Interviewer: What is the target?

Designer: It is a Uma2 family endonuclease from Stackebrandtia albiflava, possibly just one domain of the protein.

Interviewer: And the site?

Designer: It takes in the long N-terminal loop, nearby strands and helices, and a patch further along the chain. We start from a 74-residue minibinder that has no reliable modelled position on the target.

Interviewer: Here is the target sequence: MAAEPDFTFPAVWTEDDLATLPEDGHRYEIVDGSLIMTPPASYHHQSISFNLSLLLHDAAFKGWKVRTELGVRVPGANLVPDIVVLRPDGARPGLWQAAGSVALVVEIASKSTKVFDDEVKKRLYAAAGIPSYWQITQDGDLLAHSGPKPDGYGDTVVAAPGRVFDAAEPFPIRFDPADLAD

And here is the starting binder: RNLNDDTVTSRRIGDSVRLIVYDPDDDDDDPEIFDVPLENLRVIDEDDDTGTMTVEFETDDGEIATVRLLRLLN

The two are predicted to dock like this:
């Protein structure tokens, strides 16, 4: 008879459980009580994140905040998008921000995150009423979702690399997705 | 096989841990699911300061898999 491990492992993970997580380079999220551990981002992923954050920062209205890897509370989940754009006066102390303060979330594809980005997170962000959700795919396409509804986003615009993406939301911004990669 | 090279979800279900591993090389994005009884997990490393541990278990194919788990200190 093997001895059982001497540990407590929760049936449902909560935001309070995340308060003591190690700073080990992994990203930790909760979806419907399950803990999601995502390995550290590649150089390529980090380059896209940095370059897009600069473009968003430069285009943002005064007082709007662009942050990377900030936590967002949505119904049923604690998510950490690659980029978050907050409205003025929307920021709160700490990691976790209210979905109502968020104007845009961006998820940048990696090998390990495709299912969550395409299906799970899109549904959760839309149900939370986040006005704009952008995905950068593994092929470098930008998918800009808008028109949030309880079951998803009502509109999607696709900009492939080599084509200009031109949006009015969250604020006027124009760029070619090809320019995001180093 | 180190499961933490991929995105892993974890949740206790009764006396087992359910691990869902998202393997990017799977052509249909079907995740791999392990339901491992707690008694079948062998702790091979612990860090009490962070509340983490590395466990190993034998898969149905006879491979040894390892995964880092977070635990709540009680």
């Amino acid at each position: 008879m093997a001895a059982e491990p001497d540990f407590t492992f929760p049936a449902v993970w909560t935001e309070d459980d995340l308060a003591t997580l190690p700073e080990d380079g992994h990203r930790y999220e909760i979806v419907d009580g399950s803990l999601i551990m995502t390995p550290p981002a590649s150089y390529h992923h980090q380059s896209i994140s940095f370059n897009l954050s600069l473009l968003l920062h430069d285009a943002a209205f005064k007082g709007w905040k662009v942050r990377t890897e900030l936590g967002v509370r949505v119904p049923g989940a604690n998510l950490v998008p690659d980029i978050v754009v907050l409205r003025p006066d929307g920021a709160r102390p700490g990691l976790w921000q209210a979905a109502g303060s968020v104007a845009l979330v961006v998820e940048i594809a990696s090998k390990s995150t495709k299912v969550f980005d395409d299906e799970v997170k899109k549904r959760l962000y839309a149900a939370a009423g986040i006005p704009s959700y952008w995905q950068i795919t593994q092929d470098g396409d930008l998918l800009a979702h808008s028109g949030p509804k309880p079951d998803g986003y009502g509109d999607t615009v696709v900009a492939a690399p080599g084509r200009v993406f031109d949006a009015a939301e969250p604020f006027p911004i124009r760029f070619d997705p090809a320019d995001l990669a180093d | 096989r180190n499961l933490n090279d991929d995105t892993v979800t974890s949740r206790r279900i009764g006396d087992s841990v359910r691990l869902i591993v998202y393997d990017p090389d799977d052509d249909d994005d079907d995740p791999e699911i392990f339901d491992v009884p707690l008694e079948n997990l062998r702790v091979i490393d612990e860090d009490d300061d962070t509340g983490t541990m590395t466990v190993e278990f034998e898969t149905d194919d006879g491979e040894i898999a390892t995964v880092r788990l977070l635990r709540l200190l009680n």

How are the mutations judged?

Designer: Every structure and every change in binding comes from a prediction model's assessment of the interface, not from measurement. Each step is compared with the working design, the best one so far.

Interviewer: We begin with R12Q, in the binder's first strand.

Designer: Predicted binding stays about the same. Removing the charge leaves the binder without a settled position, so there are no contacts to compare. We keep arginine.

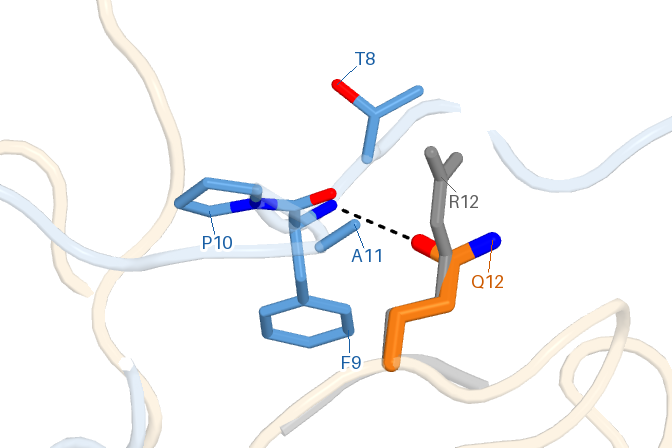
R12Q near target T8, F9, P10 and A11, with the old side chain gray, the new one orange and target residues blue. Here and below, any dashes link polar atoms that lie close in one sampled model; only those that persist from model to model count as bonds in the text.

Interviewer: What about M53F, in the fifth strand?

Designer: It makes no real difference to predicted binding. The new ring rests against target F7, where methionine had no dependable placement, but this brings no gain and methionine stays.

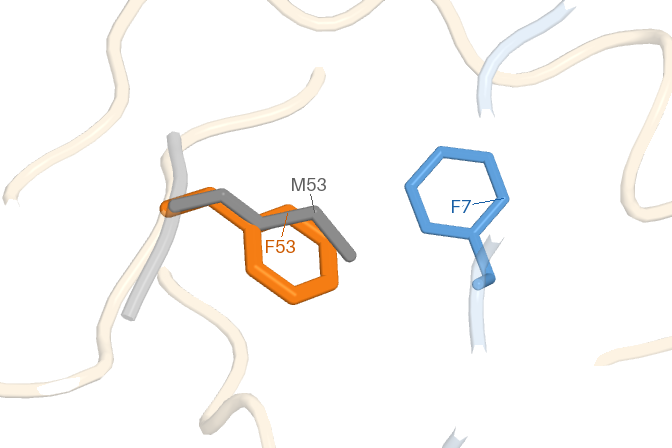
M53F beside target F7.

Interviewer: And E39S, in a loop?

Designer: Again the binding prediction hardly moves. With either the acid or the small hydroxyl, the model cannot place the binder reliably, and the mutation is dropped.

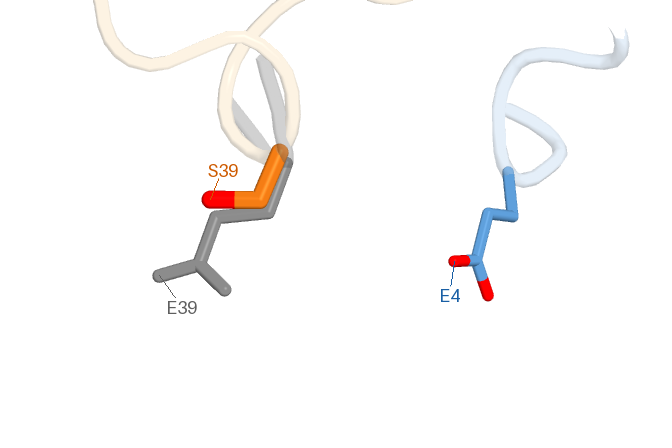
E39S with target E4.

Interviewer: Back in the first strand, what does S10G do?

Designer: This variant is predicted to bind more tightly, and becomes the working design. The binder now has a defined position, with G10 hydrogen bonding through its backbone to target W13 and to the backbone of target L35. Having no side chain probably lets it come close enough to pair with the target's strand.

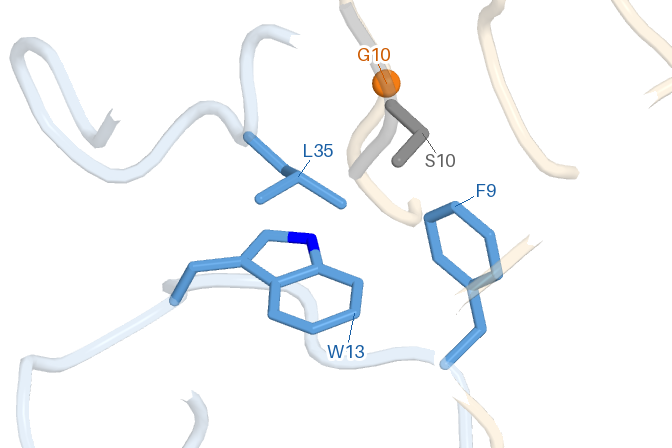
S10G among target F9, W13 and L35.

Interviewer: Next is L72P, in the loop at the binder's C-terminus.

Designer: That one is expected to bind more weakly. Leucine packs against target T8, P10, W13 and D17 and makes a backbone hydrogen bond with T8. With proline, the binder's placement becomes uncertain. Proline restricts the backbone and has no amide hydrogen, which this particular design may not accommodate. Leucine stays.

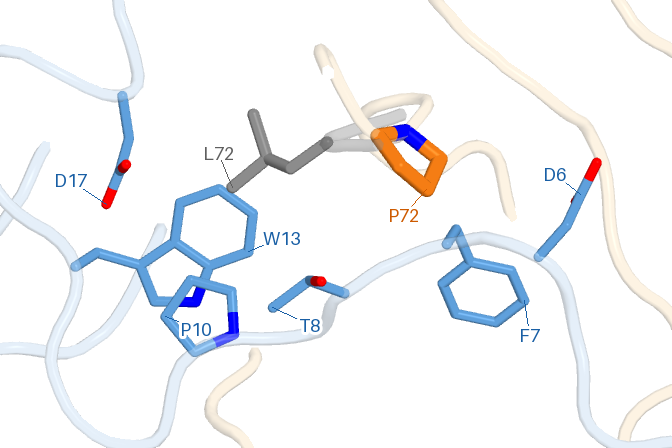
L72P laid onto the earlier design's pose, with target T8, P10, W13 and D17.

Interviewer: And L72V at the same position?

Designer: It is predicted to bind about as well as the working design, so we don't adopt it. Valine still touches target P10, W13 and D17 but lets go of T8, hydrogen bond included, and binder N4 leaves target H26. Those lost contacts appear dispensable.

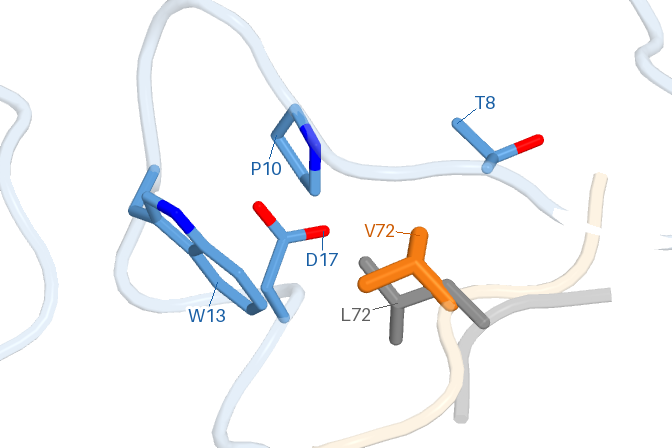
L72V against target T8, P10, W13 and D17.

Interviewer: Now two together: T9V in the first strand and P24A in a loop.

Designer: The pair is predicted to bind more tightly, and both are carried forward. Valine packs on target I36 as threonine did, with a methyl replacing the hydroxyl, which may suit that hydrophobic neighbor. Binder P24 lay against target K111 and S112, whereas alanine only grazes K111. Since they come together, neither can take the credit alone.

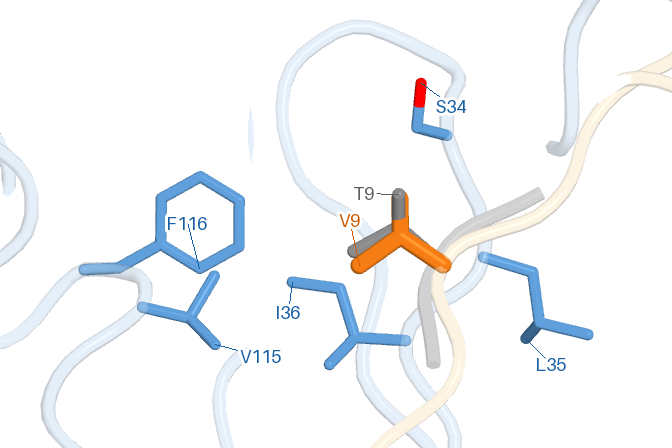
T9V near target S34, L35, I36, V115 and F116.

Interviewer: What happens with V9Y?

Designer: The model predicts it will bind far more weakly. Valine's fit against target I36 gives way to no convincing arrangement at all. Threonine and valine are both compact and branched, so I infer that tyrosine is too bulky. We keep valine.

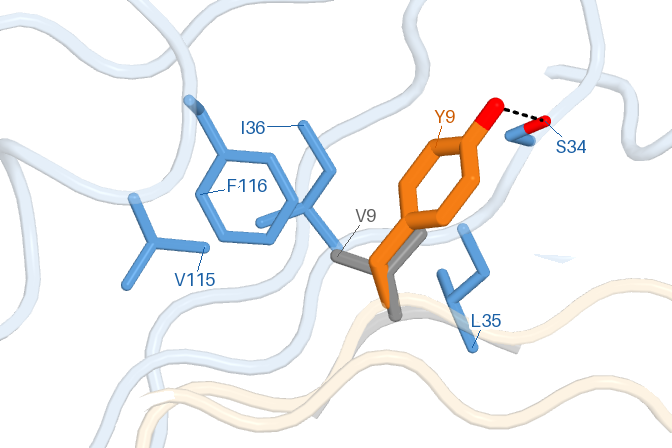
V9Y near target S34, L35, I36, V115 and F116.

Interviewer: How does L72W fare?

Designer: With tryptophan, the binder is predicted to bind more weakly, so it is set aside. The ring keeps leucine's contacts with target T8, P10 and D17 but loses W13, although binder L70 gains target L21. Perhaps it is too large to settle against W13.

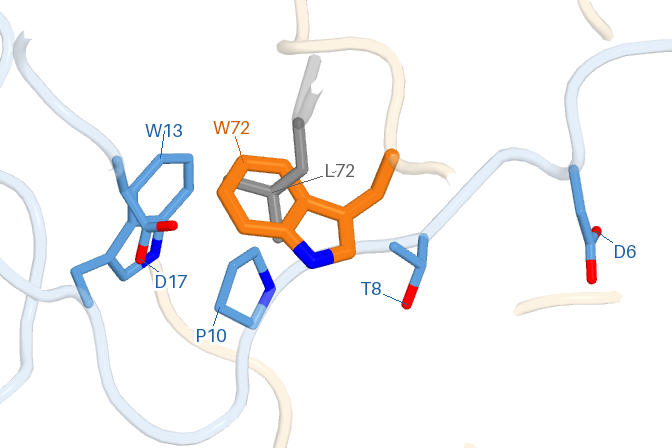
L72W with target T8, P10, W13 and D17.

Interviewer: Then L70F, in the sixth strand?

Designer: Predicted binding is essentially unchanged. Leucine sits against target W13, P22, Y28 and L35, and phenylalanine extends that to L21 and M37. Elsewhere, gains such as a hydrogen bond from binder R68 to target H26 come with losses, including the bond from binder G10 to target W13. These may cancel out, and the working design stands.

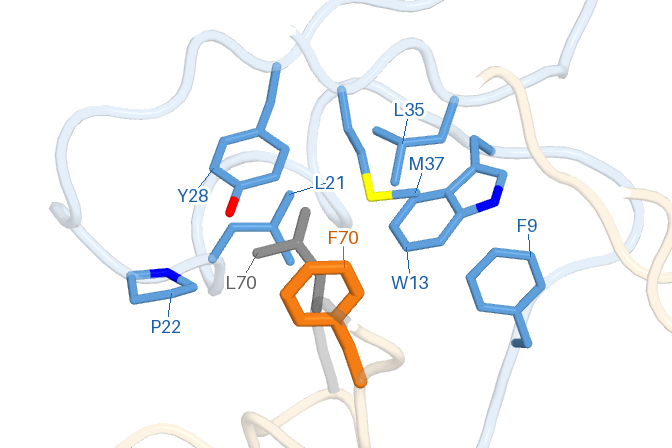
L70F among target W13, L21, P22, Y28, L35 and M37.

Interviewer: And L70V?

Designer: Valine is predicted to make it bind more tightly, and we keep it. It gives up target W13 and L35, retains P22 and Y28, and adds L21. Binder R68 now packs on target H26 and hydrogen bonds to Y28, and binder T7 meets target S112. Binder N4 loses its bond to target H26, and binder L69 leaves target F9. The smaller side chain may help by letting its neighbors settle differently.

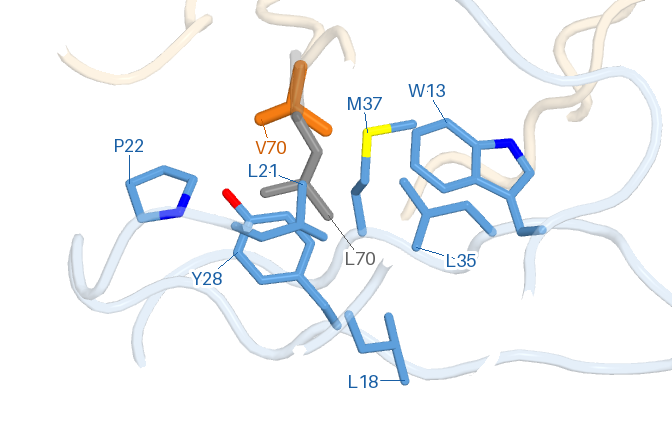
L70V among target W13, L21, P22, Y28, L35 and M37.

Interviewer: What does R12Q do in this working design?

Designer: Here it is predicted to bind more weakly. Arginine lies along target F9 and A11 and hydrogen bonds to the F9 backbone. Glutamine loses these, keeping only the backbone bond with target P10, so arginine stays. The earlier swap probably made no difference because there was no settled interface to disturb.

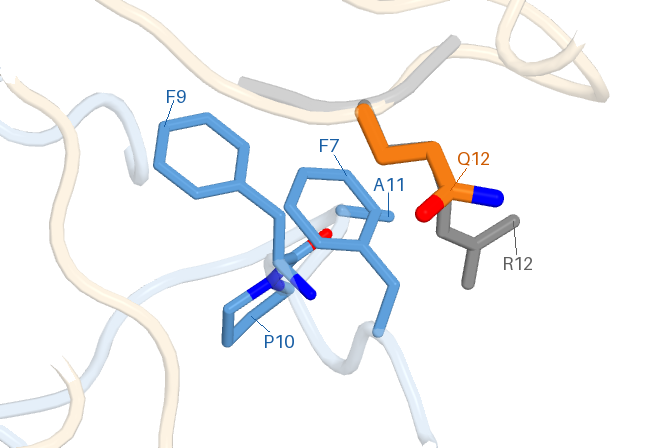
R12Q beside target F7, F9, P10 and A11.

Interviewer: What about Y22S, in the second strand?

Designer: The serine variant is expected to bind much more weakly. Tyrosine packs against target V115 and F116, and without it the model cannot dock the binder with confidence. Serine is presumably too small and polar to cover that hydrophobic patch. We retain tyrosine.

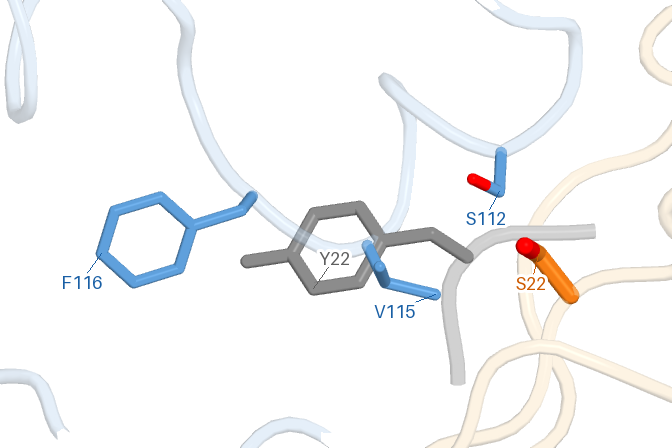
Y22S near target S112, V115 and F116.

Interviewer: And R12W?

Designer: It is predicted to bind far more weakly, and is discarded. Arginine's contacts with target F9, P10 and A11 give way to an uncertain placement of the whole binder. Taken with glutamine, this suggests the spot needs a long, flexible side chain whose tip can reach the target's backbone.

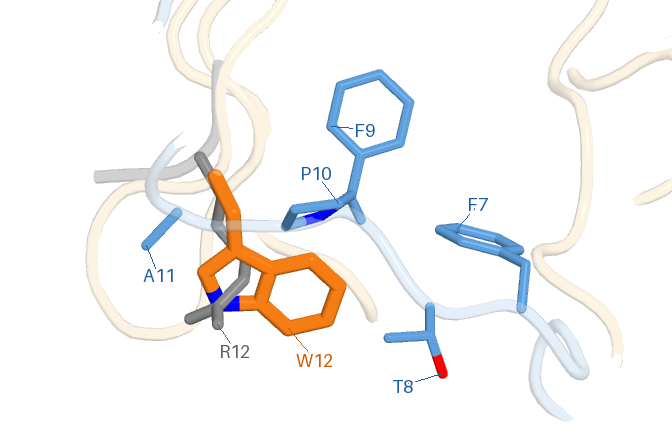
R12W beside target F7, T8, F9, P10 and A11.

Interviewer: In the fifth strand, what comes of T52W?

Designer: The prediction is that it binds more weakly. Threonine touches only target P22, while tryptophan also reaches W13, Y28 and L35 and hydrogen bonds to the T20 backbone. Despite those and other gains, binder T50 loses target P22, and binder R68 loses target H26 and Y28. The ring may displace more useful contacts than it makes, so threonine stays.

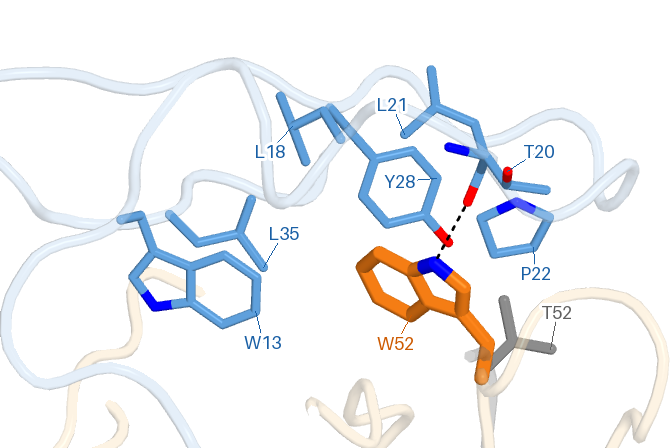
T52W, with the old binder laid onto the new pose, among target W13, T20, P22, Y28 and L35.

Interviewer: And L72P, on the current working design?

Designer: This time it is predicted to bind far more tightly, and it is kept. Proline holds on to target P10, W13 and D17 while giving up the packing and backbone bond with T8. Binder V17 and L41 gain target F7, and binder L69 regains target F9. Binder R71 leaves target F7, and binder G10 loses its bond to target W13.

The contacts don't fully explain the reversal. Since the earlier attempt, the binder has acquired T9V, P24A and L70V, which may allow a fit that benefits from proline's rigidity.

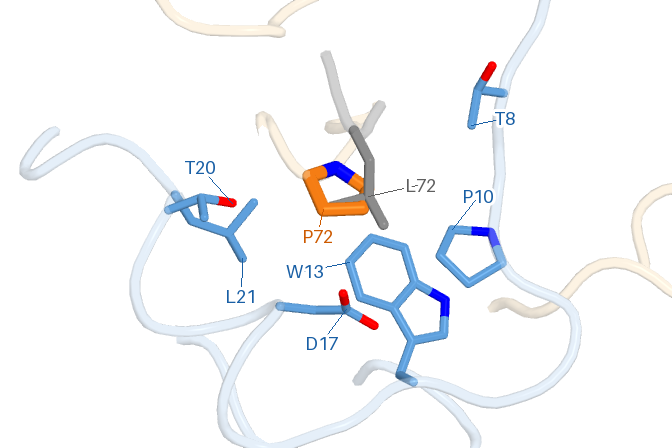
L72P with target T8, P10, W13, D17, T20 and L21.

Interviewer: Which design comes out best overall?

Designer: That one, carrying T9V, S10G, P24A, L70V and L72P. It is predicted to bind far more tightly than the start, with a confidently modelled interface.

Its sequence is: RNLNDDTVVGRRIGDSVRLIVYDADDDDDDPEIFDVPLENLRVIDEDDDTGTMTVEFETDDGEIATVRLVRPLN

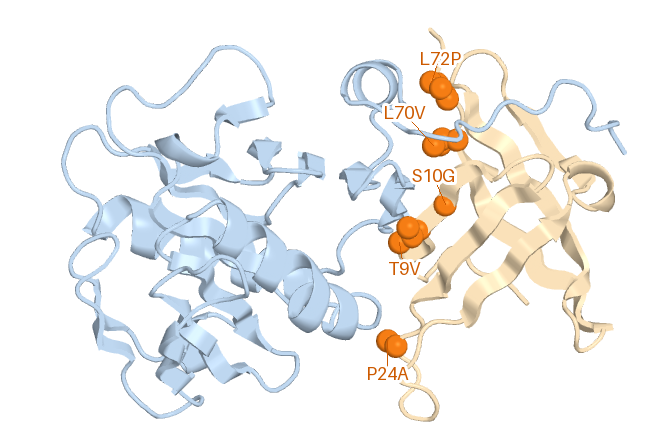
The final complex, with the target pale blue, the binder pale orange and side chains that differ from the start as orange spheres.

Interviewer: So what does this target want from a binder?

Designer: The predictions favor a first strand that pairs with the target's backbone, binder V8 with target M37 and binder G10 with target L35. Between them, position 9 suits a compact side chain against target I36. They also favor binder R12 reaching target F9, and a large ring like binder Y22 over target V115 and F116. In the final model, binder V17, L38, L41 and M53 gather around target F7, though none is shown to be essential.

Toward the binder's C-terminus, they favor a small hydrophobic residue at 70, against target L21 and Y28, with binder R68 nearby forming a salt bridge to target D24. Proline at 72 suits target P10, W13 and D17, but only with the other mutations in place.

They argue against tyrosine at binder position 9, tryptophan at 12, 52 or 72, and shortening R12 or Y22. Touching more of the target does not by itself improve predicted binding, and a mutation that fails in one design can be worth trying again in another.